Interviewer: The target is a poly(3-hydroxyalkanoate) depolymerase from Chitinophaga solisilvae, possibly just one domain of it.

Its sequence is: MKSEIIHLITQILIEIIPDLADADIDPNESFVKLGANSVDRGELIALTIERLDLNIFPTELASAQTVNELADLIEEKG

The starting binder is a nanobody: QVQLVESGGGLVQAGGSLRLSCAASGFTSEFWTMYWYRQAPGKEREWVAAISTSFGSTRYADSVKGRFTISRDNAKNTVYLQMNSLKPEDTAVYYCNVNILTPSNRQRSYWGQGTQVTVSA

Folding the sequences together gives this model.
Amino acid sequence: MKSEIIHLITQILIEIIPDLADADIDPNESFVKLGANSVDRGELIALTIERLDLNIFPTELASAQTVNELADLIEEKG
Amino acid sequence: QVQLVESGGGLVQAGGSLRLSCAASGFTSEFWTMYWYRQAPGKEREWVAAISTSFGSTRYADSVKGRFTISRDNAKNTVYLQMNSLKPEDTAVYYCNVNILTPSNRQRSYWGQGTQVTVSA
């Protein structure tokens, strides 16, 4: 389950930031270092909630700084 | 070790159809997403369609929605792009790209060499 969530988050991030399509993405790398600004991170969270059909508020995920942390929060709260 | 082989490109008249294939080998991950991208001469590479192993799982760029269909054959690790109602604007080199999840949860990206699609008026 977590690995599948990590994969989804990473694919959404690539859709938001197309330059990452050529990258080897470490799930522990910070979103900021991957090139995601605050708008990108908000979009990532919103699309992740939508595609997983989660019943949680985006603010519940706002503390995540990495793909791995976001996946952890999703498993905890979803 | 990971290999992607595209096929199915060619010359077709506007309004016609082509089916592209991307055969992938050399990985065993349960979790992967295959993309089709395209690049016309003098333009930036653009995303066209995606299919993922999970989460309900096809997506299309607005410019091709309703005309192109992405599908997969799970038994063969092969992905298809059915392109209908082709327009001259669809002329490009089409690339397949796979993003796989490794056992350590890293994403790895691999690209094919591309197949030319030319749509004549």

With both chains numbered sequentially, where is the site?

Designer: It covers a target helix bearing Ser3, Glu4, His7, Gln11 and Glu15, the acidic stretch around Ala21 to Asp26, and nearby Arg51 and Leu52. The complexes are models, so structures and binding outcomes alike are predicted rather than measured.

Interviewer: Each trial alters the running best and is compared with it. What does Asn99His do in the binder's CDR3?

Designer: It is predicted to be advantageous and is carried forward. Asparagine only grazes the target, whereas the larger histidine rests against target Gln11 and Ile14 and hydrogen-bonds to the Ala21 backbone, probably filling a gap.

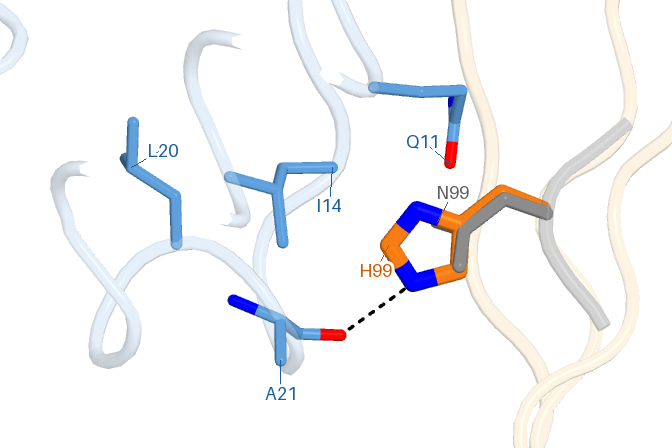
Asn99His is shown with the old side chain gray, the new one orange, and target Gln11, Ile14 and Ala21 blue. Here and below, any dashes link polar atoms that lie close in one sampled model; only those that persist from model to model count as bonds in the text.

Interviewer: What about Phe31Ser + Ser54Thr, in CDR1 and CDR2?

Designer: The pair is predicted to be severely damaging. Phenylalanine covers target Ser3, Glu4 and His7, while serine hardly reaches His7. Threonine still touches target Glu4 but loses the hydrogen bond. Either loss could be responsible.

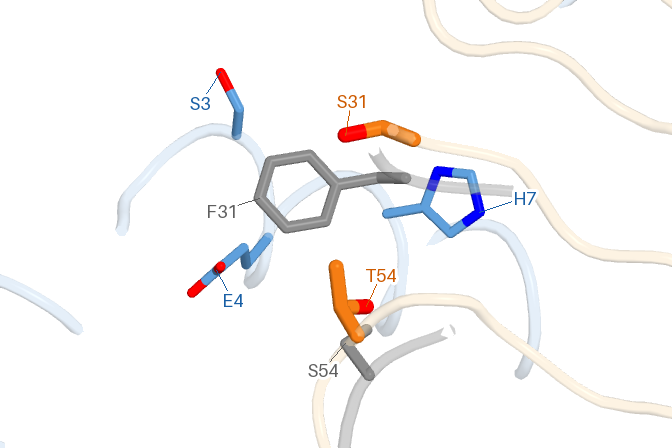
Phe31Ser + Ser54Thr appears beside target Ser3, Glu4 and His7.

Interviewer: And Thr33Arg + Ser109Gly, in CDR1 and CDR3?

Designer: This is predicted to be very damaging, with no reliable binding arrangement. Binder Thr33 ordinarily hydrogen-bonds to target His7, and binder Ser109 to the target's Ala21 backbone. Arginine may crowd the helix, while glycine has no hydroxyl to offer.

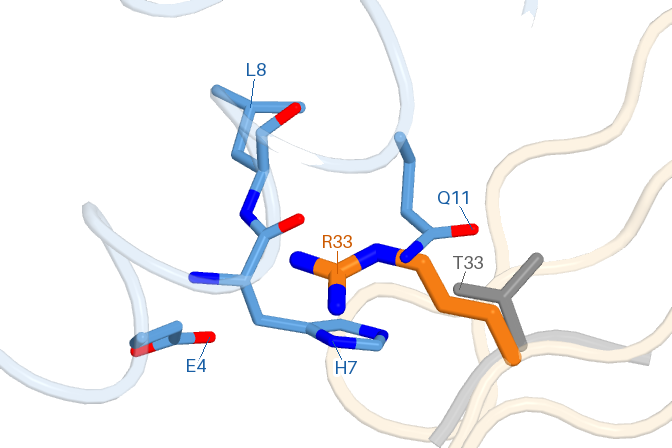
Thr33Arg is overlaid on the earlier pose near target His7 and Gln11.

Interviewer: How does Ser52Arg + His99Tyr fare?

Designer: It too is predicted to be highly damaging, leaving the binder's placement uncertain. Ser52 in CDR2 only brushes target His7, while binder His99 already fits against target Gln11 and Ile14. Either larger replacement may lack room.

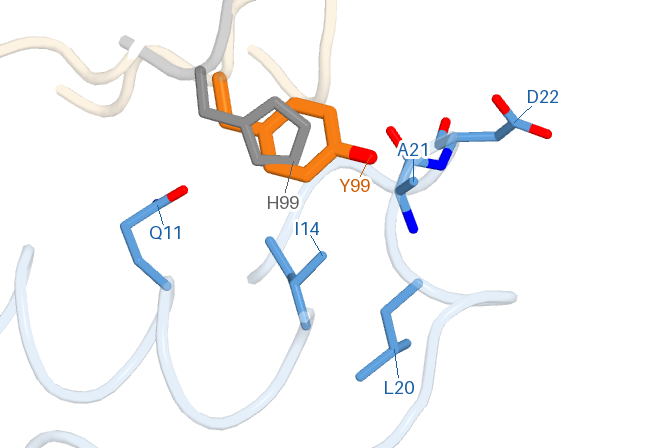
His99Tyr is overlaid on the earlier pose near target Gln11, Ile14 and Ala21.

Interviewer: What comes of Leu101Gln + Arg108Leu, both in CDR3?

Designer: Predicted to be strongly advantageous, it becomes the running best. Binder Leu101 merely lies against target Ser3 and His7, whereas glutamine's amide hydrogen-bonds to their backbone. Position 108 touches target Asp24 either way, and binder Tyr35 gains bonds to target Glu15 and the Gln11 backbone. The added bonds plausibly help, but neither change is isolated.

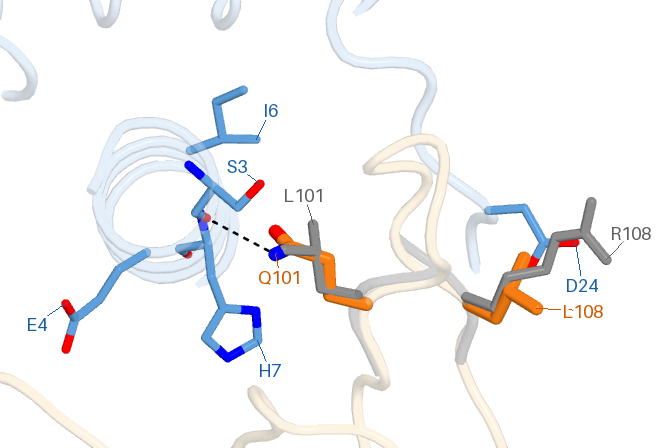
Leu101Gln + Arg108Leu appears with target Ser3, His7 and Asp24.

Interviewer: And His99Thr + Ser109Thr?

Designer: Together they are predicted to be very damaging. Both positions lose their hydrogen bonds to the target's Ala21 backbone, and position 109 also loses one to target Asp24. Threonine seems too short at 99, and its branching may fit poorly at 109.

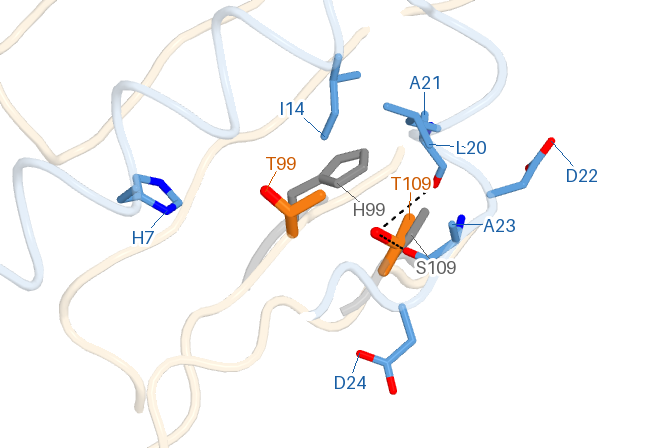
His99Thr + Ser109Thr appears with target Ile14, Ala21 and Asp24.

Interviewer: What does Ser54Ala do?

Designer: It is predicted to be tolerated, and the running best stays. The side chain trades contact with target Glu4 for His7. The backbone of binder Phe55 gains a bond to Glu4, perhaps offsetting the loss of binder Tyr35's newly acquired bonds.

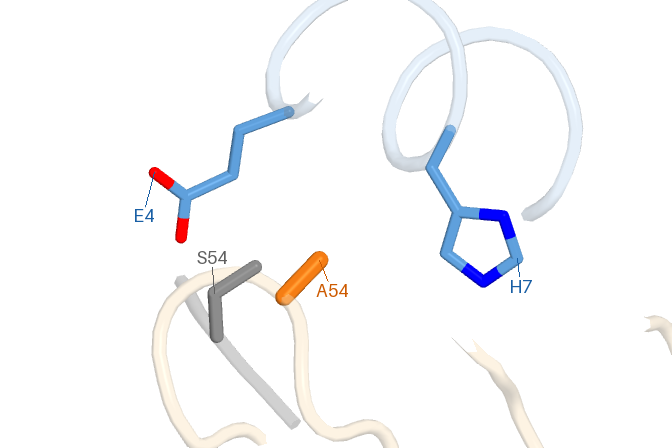
Ser54Ala is shown with target Glu4 and His7.

Interviewer: And Ser54Ala + Gln107Val?

Designer: This combination is predicted to be advantageous, and both changes are kept. Alanine again meets target His7. In CDR3, valine gives up glutamine's bonds to target His7 and Gln11 but retains Thr10 contact and backbone pairing with Ile25. Since Ser54Ala alone is neutral, valine probably makes the difference, perhaps by favoring an extended backbone.

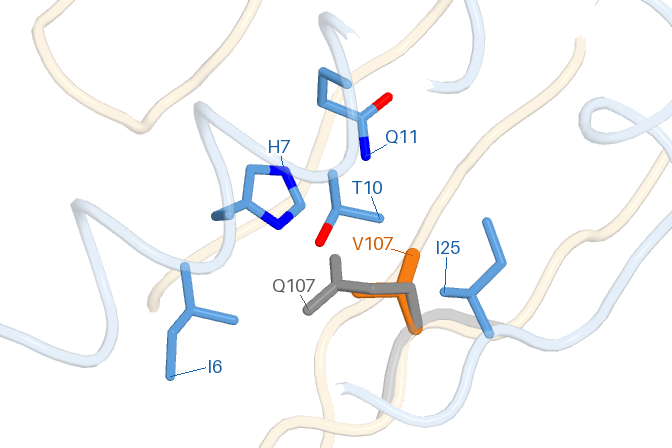
Gln107Val is shown with target His7, Thr10, Gln11 and Ile25.

Interviewer: How about Gln101Tyr + Ser109Phe?

Designer: That is predicted to be severely damaging, and no dependable complex emerges. The original polar side chains bond to the target backbone at Ser3, His7 and Ala21, where bulky rings may not fit.

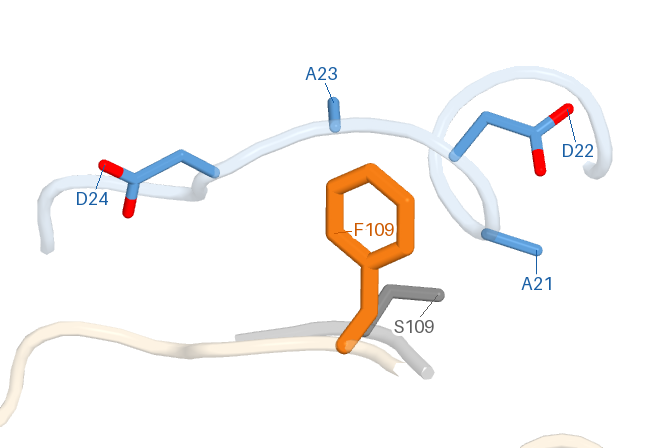
Ser109Phe is shown with target Ala21, Asp22 and Asp24.

Interviewer: What happens with Thr33Asn?

Designer: The change is predicted to be highly damaging. Asparagine keeps a side-chain bond to target His7, but the backbone bond disappears, and binder Tyr35 loses bonds to target Gln11 and Glu15. CDR2 gains others, so the contacts do not fully explain the drop.

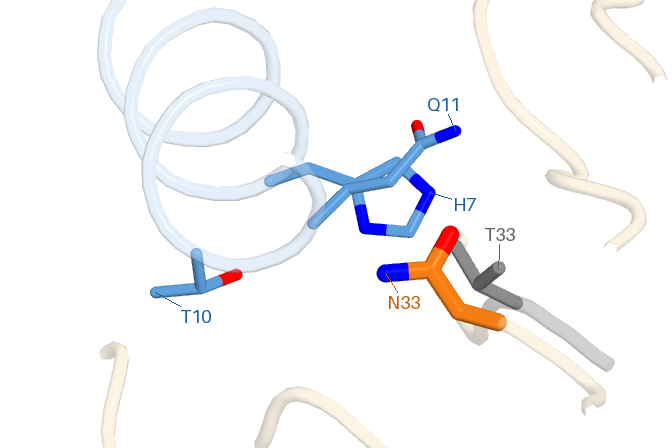
Thr33Asn appears beside target His7, Thr10 and Gln11.

Interviewer: And Thr33Ser + Val107Lys?

Designer: This trial is predicted to be very damaging, with no trustworthy placement. Serine lacks threonine's methyl group, which may support packing against target Gln11, and lysine puts a long, charged chain where valine meets target Thr10. Their effects cannot be separated.

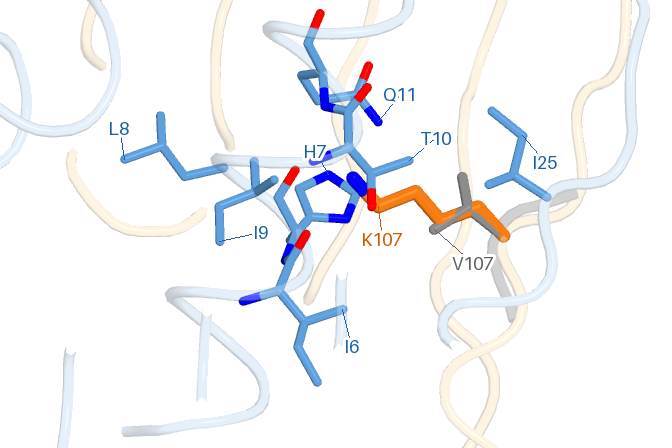
Val107Lys is overlaid on the earlier pose near target Thr10 and Ile25.

Interviewer: What of Val107Arg + Leu108Glu?

Designer: It is predicted to be strongly damaging, and the complex is again uncertain. Arginine may disturb valine's backbone pairing with target Ile25, while glutamate could be repelled by target Asp24, which leucine touches.

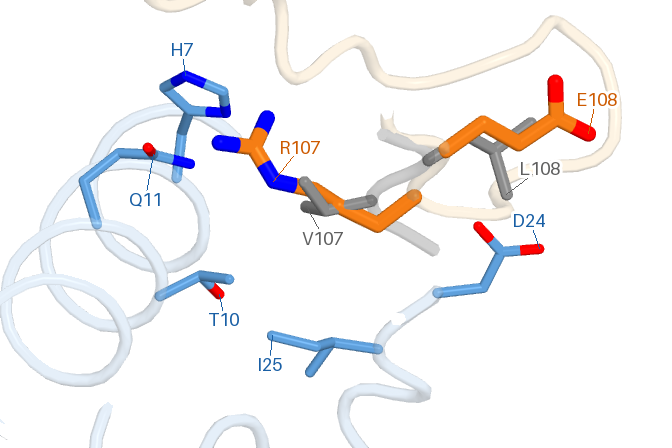
Val107Arg + Leu108Glu is overlaid on the earlier pose near target Thr10, Asp24 and Ile25.

Interviewer: How does Phe31Arg fare?

Designer: Arginine there is predicted to be severely damaging. It makes no lasting contact in place of the ring's packing against target Ser3, Glu4 and His7. The binder shifts, and its Thr33 lets go of target His7 and Gln11, suggesting that the ring anchors CDR1.

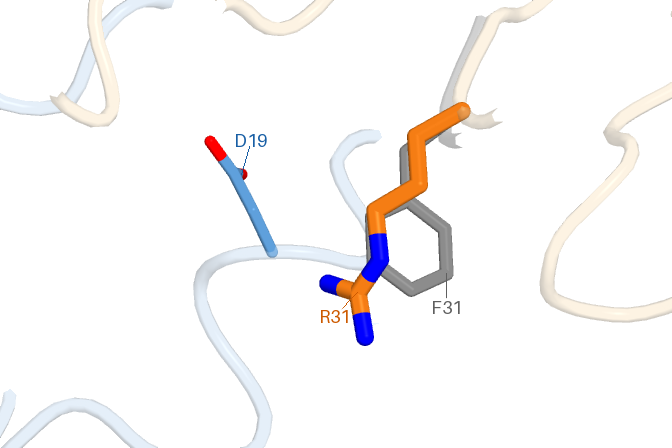
Phe31Arg is shown with target Asp19, the old binder overlaid on the new pose.

Interviewer: And Phe55Ile + Asn105Gly, in CDR2 and CDR3?

Designer: The pair is predicted to be very damaging. Phenylalanine lies against target Glu4 and the hydrophobic Ile5, Leu8 and Leu52, a patch isoleucine scarcely reaches. Glycine loses asparagine's bond to target Ser3 and most of its contact with Ile6. Both replacements may be too small.

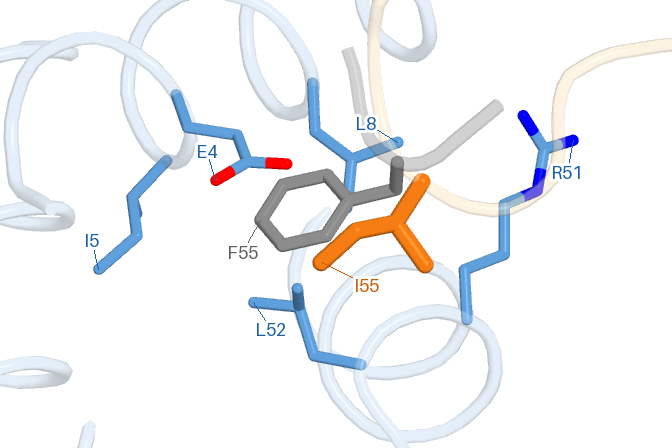
Phe55Ile appears with target Glu4, Ile5, Leu8 and Leu52.

Interviewer: What about Asn105Arg?

Designer: It is predicted to be highly damaging, yielding no convincing arrangement. Asparagine's compact amide seems to suit the spot beside target Ser3 and Ile6, where arginine may be too long.

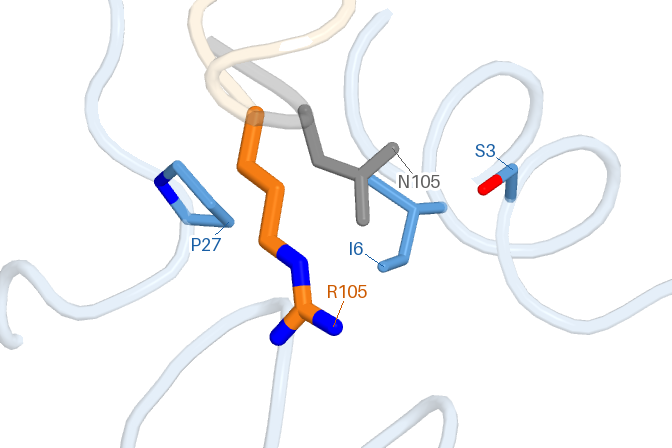
Asn105Arg is overlaid on the earlier pose near target Ser3, Ile6 and Pro27.

Interviewer: And His99Pro?

Designer: Proline is predicted to be severely damaging, and the binder finds no clear position. It removes the imidazole that rests on target Gln11, Ile14 and Ala21, and its constrained backbone may distort CDR3.

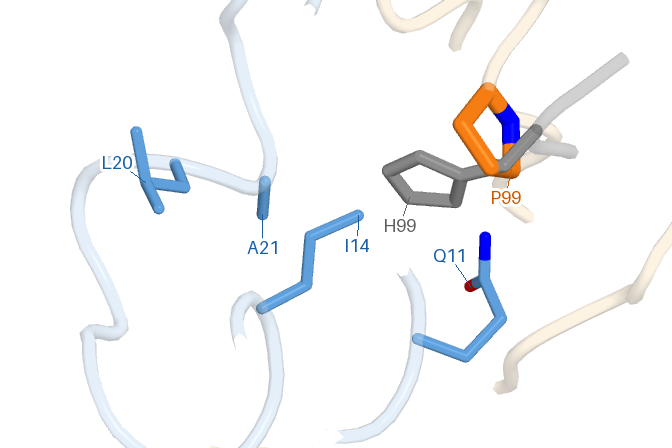
His99Pro is overlaid on the earlier pose near target Gln11, Ile14 and Ala21.

Interviewer: What does Tyr35Glu + Ala50Leu do, in CDR1 and CDR2?

Designer: It is predicted to be tolerated, but is not kept. Glutamate loses tyrosine's bonds to target Gln11 and Glu15, while leucine just reaches Glu15, where alanine has no stable contact. Binder His99 regains a bond to the target's Ala21 backbone, which may partly compensate.

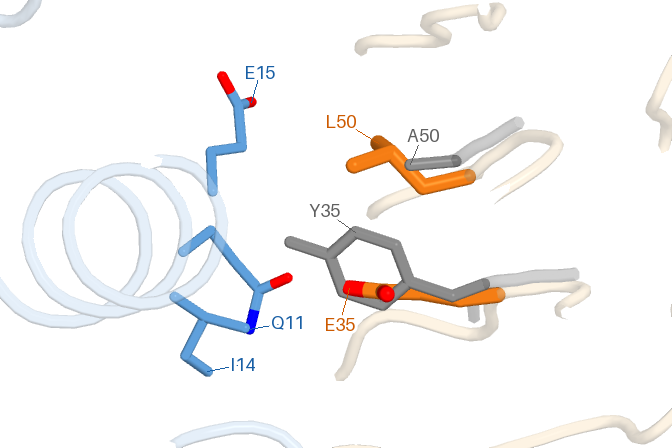
Tyr35Glu + Ala50Leu appears with target Gln11, Ile14 and Glu15.

Interviewer: And Phe55Tyr + Asn97Leu?

Designer: These changes are predicted to be strongly damaging. Tyrosine keeps contact with target Leu8 and Leu52 but loses Glu4 and Ile5, perhaps because its hydroxyl displaces the ring. Leucine in CDR3 meets target Ala21 more fully than asparagine does, yet either change could be at fault.

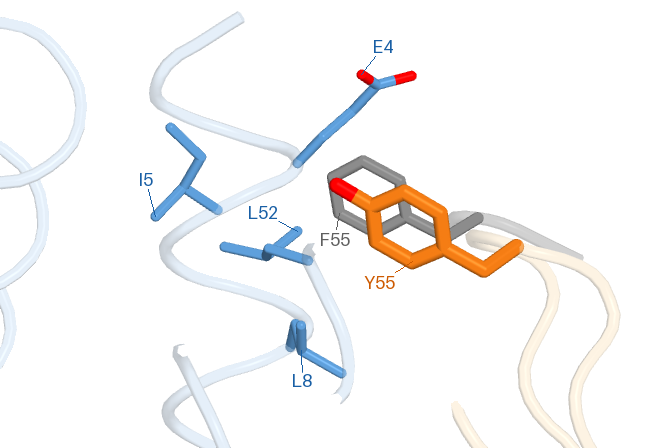
Phe55Tyr appears with target Glu4, Ile5, Leu8 and Leu52.

Interviewer: Which design is best overall?

Designer: The one carrying Ser54Ala + Asn99His + Leu101Gln + Gln107Val + Arg108Leu. That set is predicted to be strongly advantageous over the start, with a confidently modeled interface.

Its sequence is: QVQLVESGGGLVQAGGSLRLSCAASGFTSEFWTMYWYRQAPGKEREWVAAISTAFGSTRYADSVKGRFTISRDNAKNTVYLQMNSLKPEDTAVYYCNVHIQTPSNRVLSYWGQGTQVTVSA

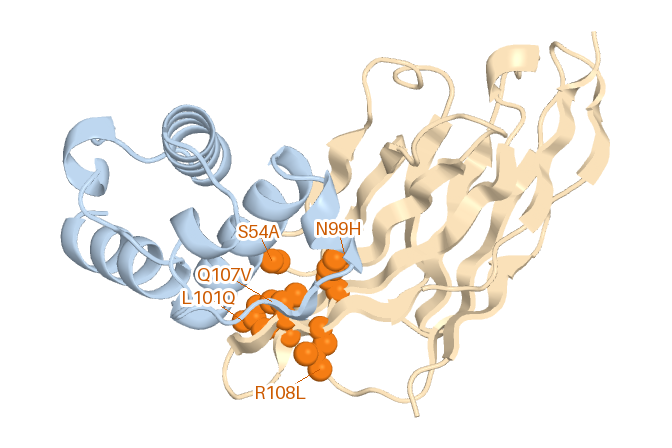
The whole final complex shows the target pale blue, the binder pale orange and the changed side chains as orange spheres.

Interviewer: So what does this target want from a binder?

Designer: Along the target helix, the predictions favor phenylalanine at binder positions 31 and 55, covering target His7 and the hydrophobic patch around Leu8, with hydrogen bonds from binder Thr33, Gln101 and Asn105. They favor histidine at binder position 99, reaching target Ile14 and Ala21. Along the acidic stretch, they favor compact binder residues, Val107 and Ser109, that bond to the target backbone. Binder Arg45, Arg59 and Arg106 pair with target Asp22, Glu15 and Asp26 respectively, though no trial tests them.

Binder position 54 accepts serine or alanine, and Tyr35 looks replaceable, at least alongside Ala50Leu. The predictions argue against losing the ring at 31, putting asparagine at 33 or proline at 99, and, less certainly, adding bulk at 109. Although the site is acidic, every variant introducing arginine or lysine is predicted to fare far worse, which suggests that local fit matters more than added positive charge.